# Designing a minibinder against a very-short-patch-repair endonuclease

How does one small protein satisfy a surface that is both oily and positively charged? This site, on a very-short-patch-repair endonuclease from Caulobacteraceae, mixes aromatic and aliphatic side chains with lysines and arginines. Covering the first kind releases water, while burying the second is costly unless polar partners are supplied. All the structures and outcomes here are computed, and none has been measured.

The target sequence: MILIYPFHAAVPLTYQRAARMRRNLTPPEARLWRYLKGGNLGGAKFWRQHPVGVYILDFYCPAAKLAVEVDGAVHAIPEKILHDRRRTAGLEAQGIRVLRYPAITIRDELDGVLAGIREAVGRGL

The starting 77-residue minibinder: QPLFTYYDSAGRRLSERETEALNDVNNDLGDGMDAAEAAGDRDSEAEAERRILRELLARAERRGDPVRADIIRRLLA

Backbone model:
């Protein structure tokens, strides 16, 4: 397993990069964030676009070590599929559980998404 | 071996409380930047970011949250 290195000077650069990358949450990300932010989902605290080593997680609950990611691609190219597999394996090797939802599922089945996230948070506590 | 730690520009590792404050500020900053974009703000990204951080700093000072205020001051420096 490749070590995820500390960010030197990362406090200013990481914030500026994260802010620039997520100035506009995609519509499904923004929709989900409304229900996750401010402890709205069962009091669980989530951080948006949380950096973990070389990855930036869409949403992260530190208490449950749970990442929630929104998948927007309609047709993933092989390079992206391999990248996503390595990303998930690296996170899980560090004890971070990953829930991944297609954007269409967030659009059409949001209540089920929120119930699944709430349940996963409860299992990690 | 550290896997997920933050360091400041002097190479000092952020404490757990400082890391939490950094990530909480990141939520508020991102929300503020999204709102500025939606409002059609003509500021550059850097100008909007600094304006929002100053607002967040004032809020942290009013709440008596010195760790958060220190993190925000470092971002503004």
């Amino acid at each position: 397993m490749i070590l995820i290195y500390p960010f030197h000077a990362a406090v200013p650069l990481t914030y500026q990069r994260a802010a620039r990358m997520r100035r506009n949450l995609t519509p499904p990300e923004a929709r989900l964030w409304r229900y996750l932010k401010g402890g709205n989902l069962g009091g669980a605290k989530f951080w948006r676009q949380h950096p973990v080593g070389v990855y930036i997680l869409d949403f992260y609950c530190p208490a449950a070590k749970l990442a929630v990611e929104v998948d927007g691609a309609v047709h993933a190219i092989p390079e992206k599929i391999l990248h996503d597999r390595r990303r998930t394996a690296g996170l899980e090797a560090q004890g971070i559980r990953v829930l991944r939802y297609p954007a269409i599922t967030i659009r059409d089945e949001l209540d089920g998404v929120l119930a699944g996230i709430r349940e996963a948070v409860g299992r990690g506590l | 071996q550290p896997l997920f730690t933050y360091y400041d520009s002097a190479g000092r590792r952020l404490s757990e409380r400082e890391t939490e404050a950094l990530n909480d500020v990141n939520n508020d900053l991102g929300d503020g930047m999204d709102a500025a974009e939606a409002a059609g703000d003509r500021d550059s990204e850097a100008e909007a970011e600094r304006r929002i951080l100053r607002e967040l700093l004032a809020r942290a000072e009013r709440r008596g949250d010195p760790v958060r205020a220190d993190i925000i001051r470092r971002l503004l420096a």

Every change is made to the binder, and each mutant is built from the running best and compared with it.

1. What does Val25 to Leu do in the binder's first helix? The calculation favors it. Val25 only grazes the target's Tyr15 and leucine keeps no lasting contact, though binder Leu3 and Phe4 gain contacts with target Val52 and Pro51. The benefit may be indirect, since leucine suits a helix better than valine, which branches close to the backbone. Leu25 joins the running best.

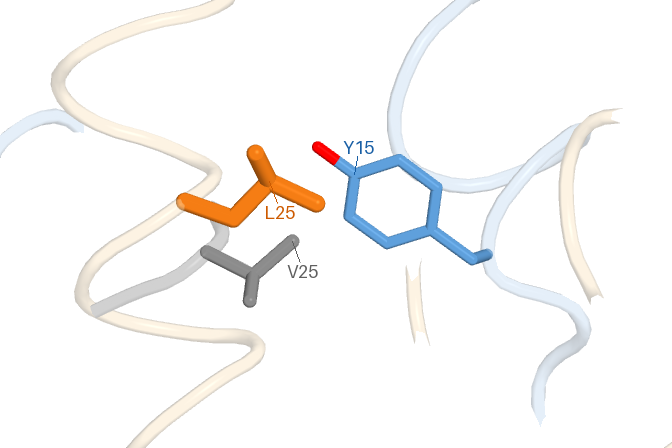
Val25 to Leu near target Tyr15, with the old side chain gray, the new one orange and target residues blue. Only one of the repeated predictions is pictured each time, with dashes for its possible hydrogen bonds; the description keeps to bonds found in a majority of the models.

2. How do Leu3 to Tyr, Glu37 to Leu and Glu49 to Leu fare together? They are strongly disfavored. Loop residue 3 trades its nonpolar contacts with target Val52 and Ile96 for a backbone hydrogen bond to Gly53, residue 37 leaves target Asn24, and residue 49 remains peripheral. The binder repositions, and its Asn27 and Gly30 lose contacts with target Arg48. No single change can be blamed.

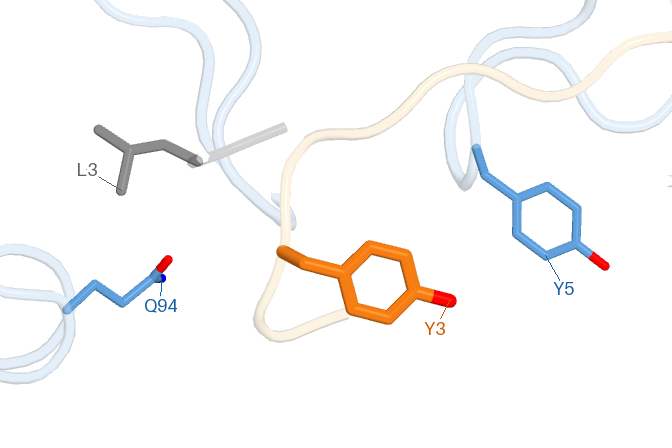
Leu3 to Tyr beside target Tyr5 and Gln94, with the old binder laid onto the new pose.

3. What about Leu25 to Ile? This mutant is disfavored, so leucine stays. Neither isomer touches the target consistently, while binder Leu3 loses target Val52 and binder Phe4 gains His50. Isoleucine branches as valine does, so helix preference could explain the order of all three residues.

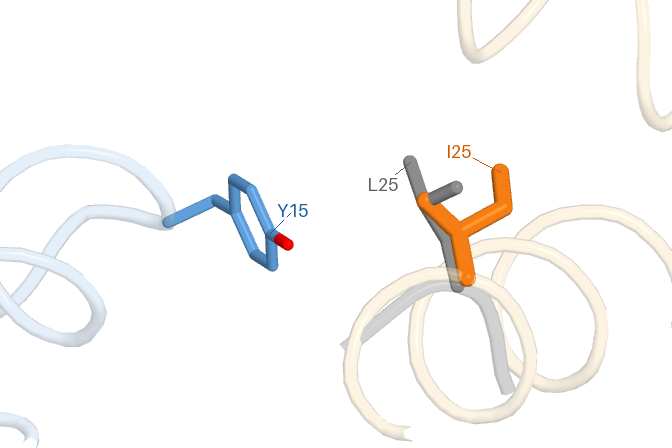
Leu25 to Ile near target Tyr15.

4. What happens with Leu3 to Phe, Asp24 to Thr and Leu29 to Gln? The calculation disfavors them heavily and cannot place the binder reliably. In the running best, Asp24 forms a salt bridge with target Lys45 and a hydrogen bond to Trp47, while the leucines cover target Val52, Ile96 and Tyr15. Losing the charge or disturbing that nonpolar cover could each contribute.

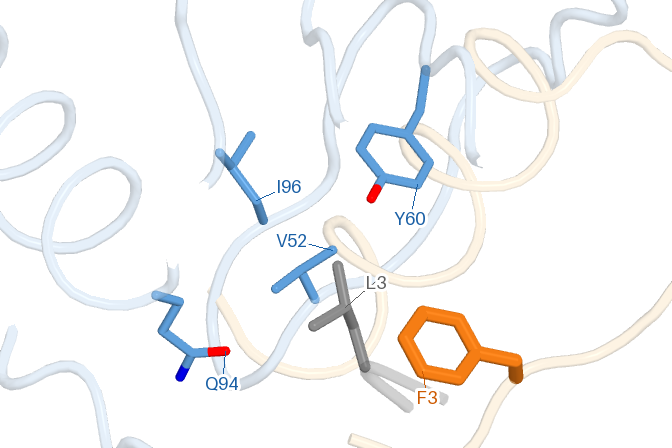
Leu3 to Phe, laid onto the earlier design's pose, with target Val52, Tyr60, Gln94 and Ile96.

5. What is the effect of Asp34 to Trp in the first helix? It is strongly disfavored, and no dependable arrangement emerges. Asp34 rests against target Asn24 and pairs with Arg48. Tryptophan is bulky and uncharged, so it probably crowds this polar spot while depriving the arginine of a partner.

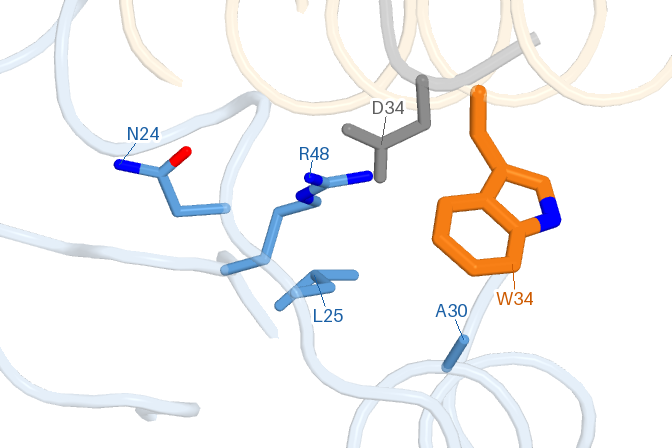
Asp34 to Trp among target Asn24, Leu25, Ala30 and Arg48.

6. How are Phe4 to Tyr, Asn27 to Asp and Asp34 to Glu received? They are disfavored by a wide margin, leaving the binder's placement uncertain. Phe4 touches target Pro51, and Asp34 reaches Arg48 with a side chain shorter than glutamate's. Asn27 hydrogen bonds to the backbone of target Phe46 and Arg48, and aspartate lacks its amide donor. That is one plausible cause, though this mutant cannot isolate it.

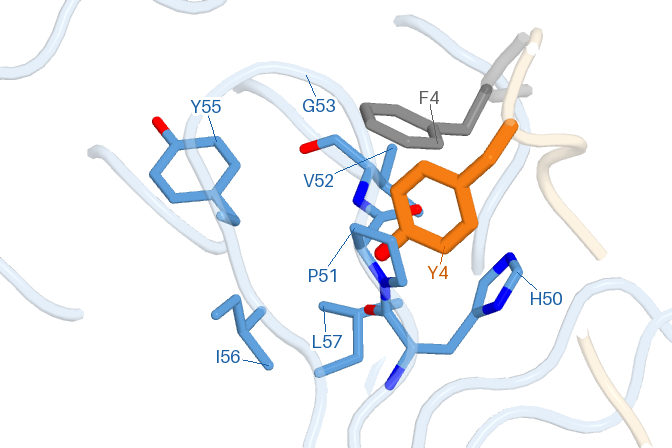
Phe4 to Tyr, laid onto the earlier design's pose, near target His50, Pro51 and Val52.

7. What comes of Asn26 to Ser, Met33 to Glu and Glu49 to His? The calculation strongly disfavors the trio and yields no trustworthy complex. Binder Met33 and Glu49 only skim the target, whereas Asn26 hydrogen bonds to target Arg22 and the backbone of Arg48. Serine may be too short to span them, although the other changes could matter too.

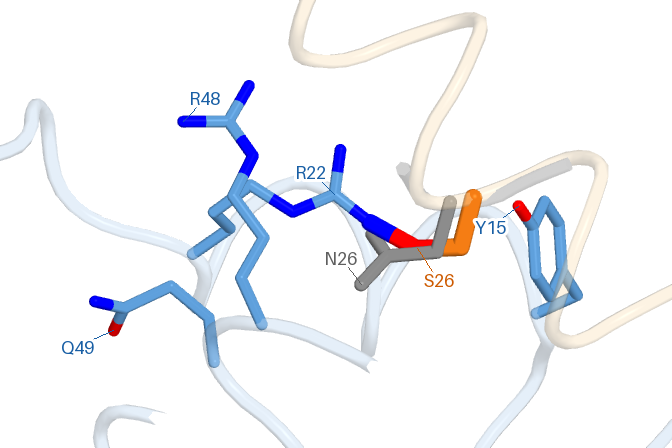
Asn26 to Ser with target Tyr15, Arg22, Arg48 and Gln49.

8. What do Asn23 to Tyr, Asn26 to Tyr and Asp31 to Trp do to the first helix? They are heavily disfavored, with no credible docking. Asn23 lies against target Trp47, Asn26 supplies the bonds just described, and Asp31 hydrogen bonds to target Trp33 while pairing with Lys37 and Arg48. Large rings probably cannot stand in for this compact polar network.

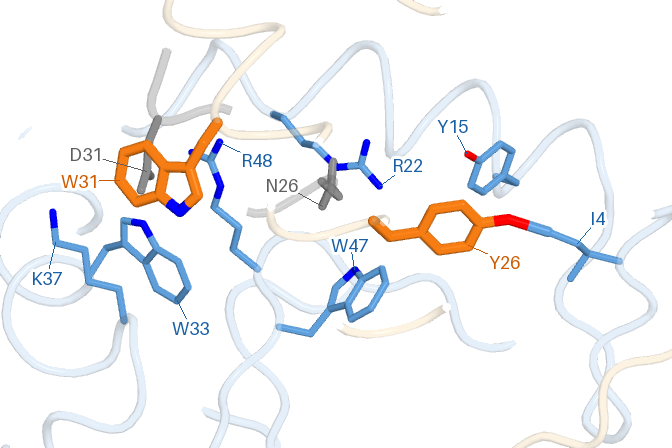
Asp31 to Trp and Asn26 to Tyr, with target Tyr15, Arg22, Trp33, Lys37, Trp47 and Arg48.

9. How does Leu75 to Tyr fare in the third helix? It is disfavored. Tyrosine keeps leucine's contact with target Tyr15 and adds Gln16, including a hydrogen bond from the binder's backbone. The contacts do not explain the result, a reminder that touching more of the target is no guarantee.

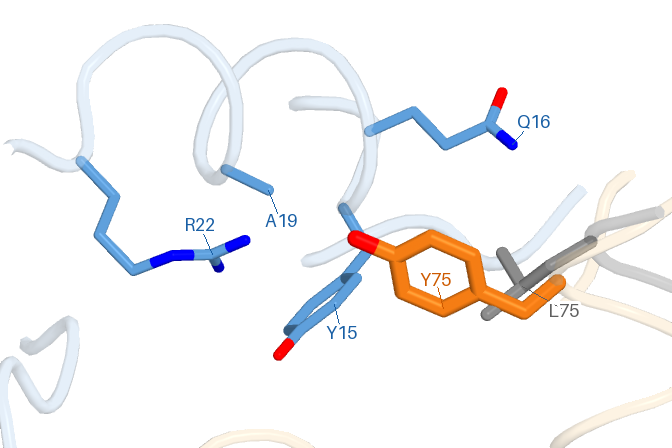
Leu75 to Tyr beside target Tyr15, Gln16, Ala19 and Arg22.

10. What about Thr5 to Gly, Asn27 to Phe and Leu75 to Trp? The calculation comes down hard against them and settles on no clear placement. Thr5 has no regular target partner, but glycine may loosen its strand. Phenylalanine cannot reproduce Asn27's side-chain bonds to the target backbone, and tryptophan adds bulk where Leu75 meets target Tyr15. Any of these might be responsible.

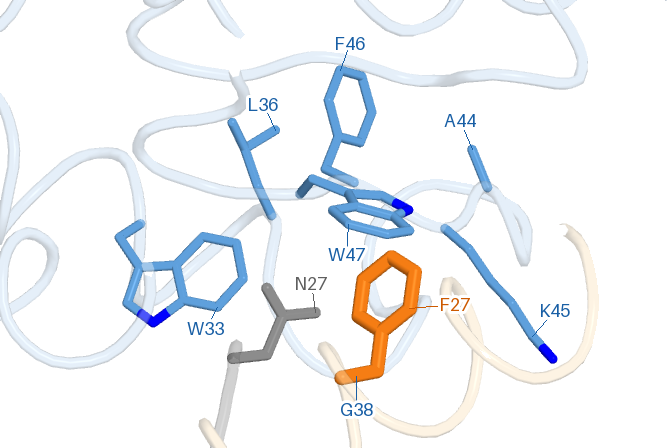
Asn27 to Phe among target Trp33, Lys45, Phe46 and Trp47.

11. What happens with Leu3 to Pro, Tyr7 to Ile and Arg74 to Lys? This mutant is favored and becomes the running best. Pro3 keeps target Val52 but leaves Ile96. Where Tyr7 touched target Ala10, Ile7 lies against Tyr5 and pairs backbone to backbone with target Leu3. Lys74 gains a similar bond to target Met1, while binder Asn26 loses its bond to Arg22. Isoleucine suits strands, so better strand pairing is a reasonable explanation, but the credit is shared.

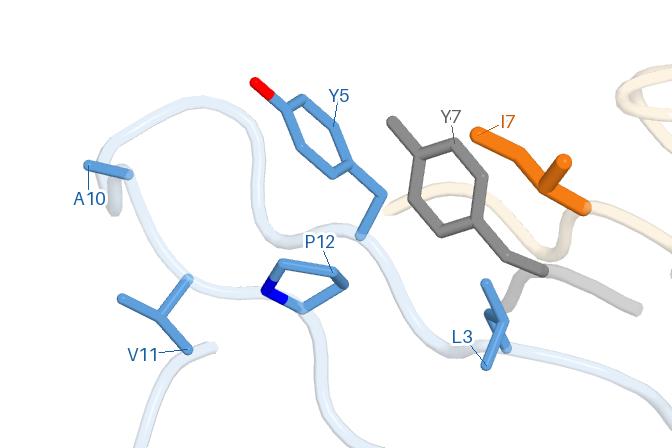
Tyr7 to Ile with target Leu3, Tyr5 and Ala10.

12. How do Pro3 to Leu, Asn23 to Pro and Asn26 to Tyr play out? They are strongly disfavored. Leu3 reaches target Tyr60 and Ile96, Pro23 adds Lys45, and Tyr26 spreads across Tyr15, Ala18, Ala19, Arg22 and Trp47. However, the binder moves, losing residue 26's bond to the target Arg48 backbone and Glu20's salt bridge to target Lys45. Proline, which lacks a backbone NH, may also distort the helix.

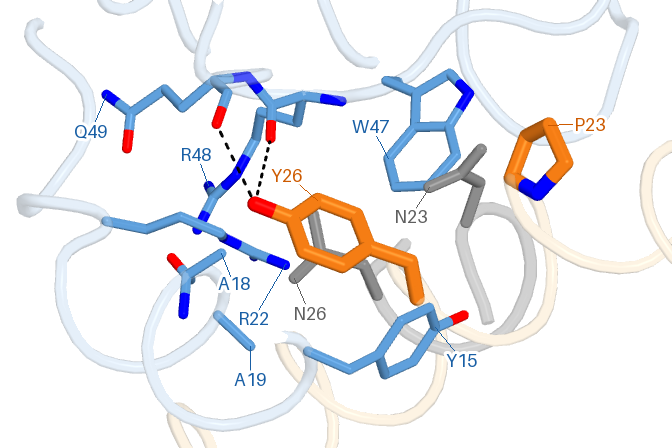
Asn26 to Tyr and Asn23 to Pro near target Tyr15, Arg22, Trp47 and Arg48.

13. What do Pro3 to Arg, Ile7 to Ala and Leu14 to Val bring? The calculation disfavors them. As the binder resettles, residue 3 moves from target Val52 to Phe7, Ala7 loses the backbone pairing with target Leu3, and Val14 no longer reaches Ile2. Binder Lys74 and Leu75 also release target Met1 and Ile2. The smaller side chains may offer this nonpolar strand too little support.

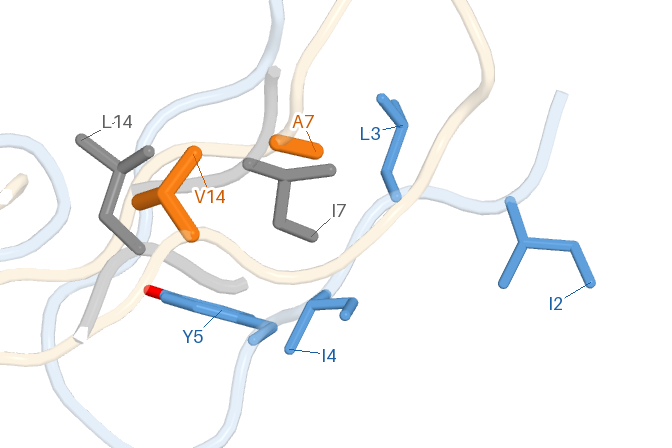
Ile7 to Ala and Leu14 to Val along target Ile2, Leu3, Ile4 and Tyr5.

14. What is the result of Pro3 to Ala, Thr5 to Ile and Asn23 to Met? All together they are favored, and they carry forward into the running best. Ala3, with the backbone NH that proline lacks, pairs with target Phe7 and touches Ile96. Ile5 keeps threonine's backbone bond to target Tyr5 and now rests against that residue. Met23 extends beyond target Trp47 to Lys45, Phe46 and Pro62. The binder adjusts its seat and its Asp24 and Asn27 lose Trp47, but longer pairing and broader nonpolar contact plausibly compensate.

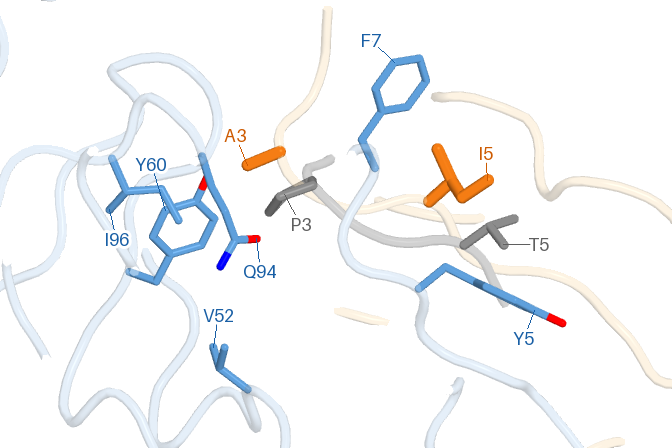
Pro3 to Ala and Thr5 to Ile with target Tyr5, Phe7, Val52, Tyr60 and Ile96.

15. How about Ala3 to Arg, Tyr6 to Trp and Leu22 to Ala? This set is sharply disfavored. Arg3 loses the pairing with target Phe7. Trp6 stays near target His50 but gives up tyrosine's hydrogen bond to it, along with Ile4 and Trp47. Ala22 exchanges target Ile2 and Trp47 for Phe7. With the binder displaced, its Phe4 also leaves His50 and Tyr60, suggesting a general loss of fit along the strand.

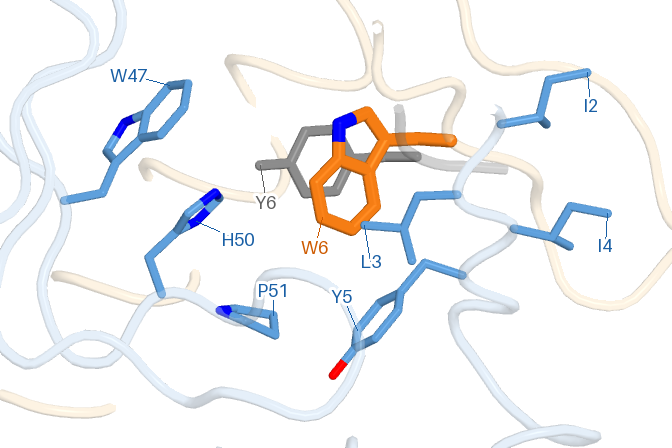
Tyr6 to Trp with target Ile4, Tyr5, Trp47, His50 and Pro51.

16. What follows from Phe4 to Trp, Ile5 to Tyr and Asn27 to Glu? The calculation strongly disfavors them. Trp4 and Tyr5 keep their predecessors' partners, but Glu27 abandons the backbone of target Phe46 and Arg48 for Lys37 and Gly38. Binder Glu20 also loses target Lys45, and binder Asp34 loses Asn24. This points toward position 27 without proving it.

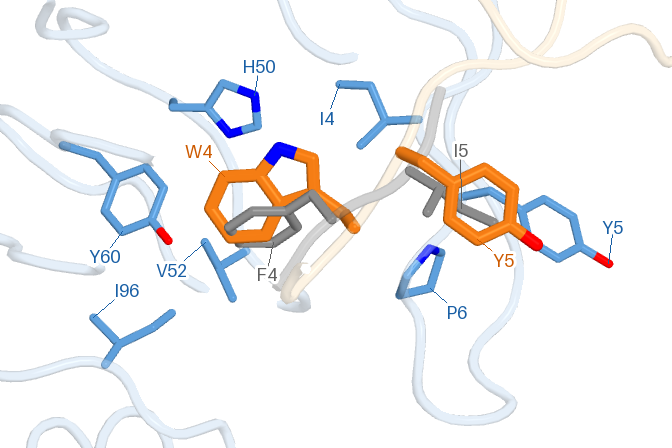
Phe4 to Trp and Ile5 to Tyr with target Ile4, Tyr5, Pro6, His50, Val52, Tyr60 and Ile96.

17. What does Asp31 to Trp do by itself? It is disfavored by a large margin. Aspartate's hydrogen bond to target Trp33 and salt bridges to Lys37 and Arg48 give way to a glancing contact with Arg48. Binder Gly30 and Asp34 lose bonds to target Arg48 and Asn24 as well. A compact negative charge appears to organize this patch.

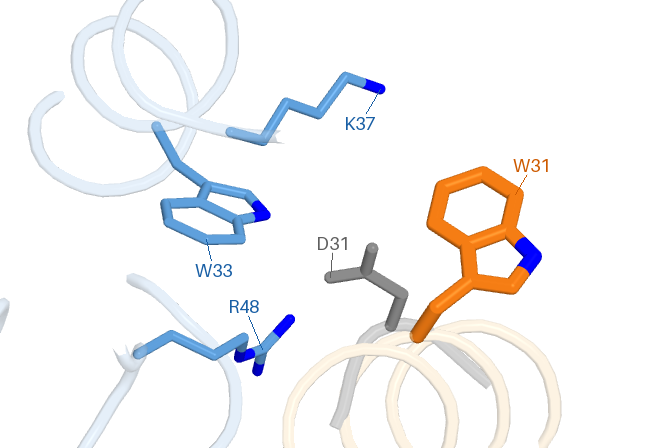
Asp31 to Trp beside target Trp33, Lys37 and Arg48.

The best design overall is mutant 14, which the calculation favors greatly over the start and models with a confident interface. It carries Leu3 to Ala, Thr5 to Ile, Tyr7 to Ile, Asn23 to Met, Val25 to Leu and Arg74 to Lys.

Its sequence: QPAFIYIDSAGRRLSERETEALMDLNNDLGDGMDAAEAAGDRDSEAEAERRILRELLARAERRGDPVRADIIRKLLA

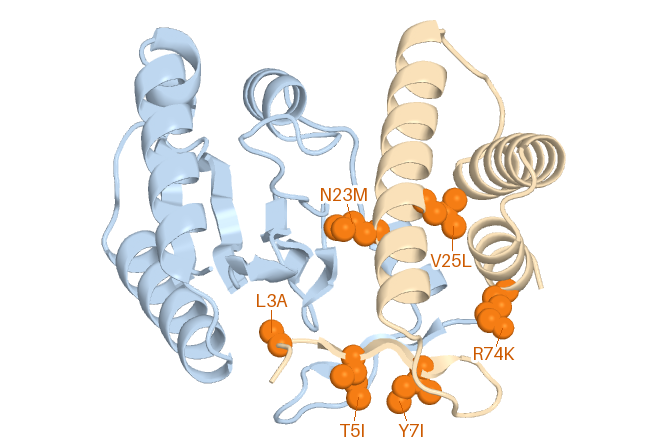
The final complex, with the target pale blue, the binder pale orange and side chains that differ from the start as orange spheres.

So what does this target want? The predictions favor a binder strand that pairs with the target's opening residues, with a small Ala3 and strand-friendly isoleucines at 5 and 7, though these were only tested in combination. Binder Phe4 sits among target Ile4, Pro6, His50, Val52, Tyr60 and Ile96, and binder Tyr6 bonds to His50. Leucines at 14, 22 and 75 cover target Ile2, while a flexible Met23 lies across Phe46 and Trp47.

Along the first helix, the predictions favor compact polar side chains: asparagines at 26 and 27 to bond with the target backbone, and aspartates at 31 and 34 facing target Lys37 and Arg48. Binder Glu20 and Asp24 answer target Lys45, and leucine is preferred at 25, apparently for the helix's own sake. The clearest things to avoid are tryptophan at 31 or 34, tyrosine at 75 and early-branching side chains at 25. Every mutant that replaces Asn26 or Asn27 is also strongly disfavored, always alongside other changes, so both are best kept.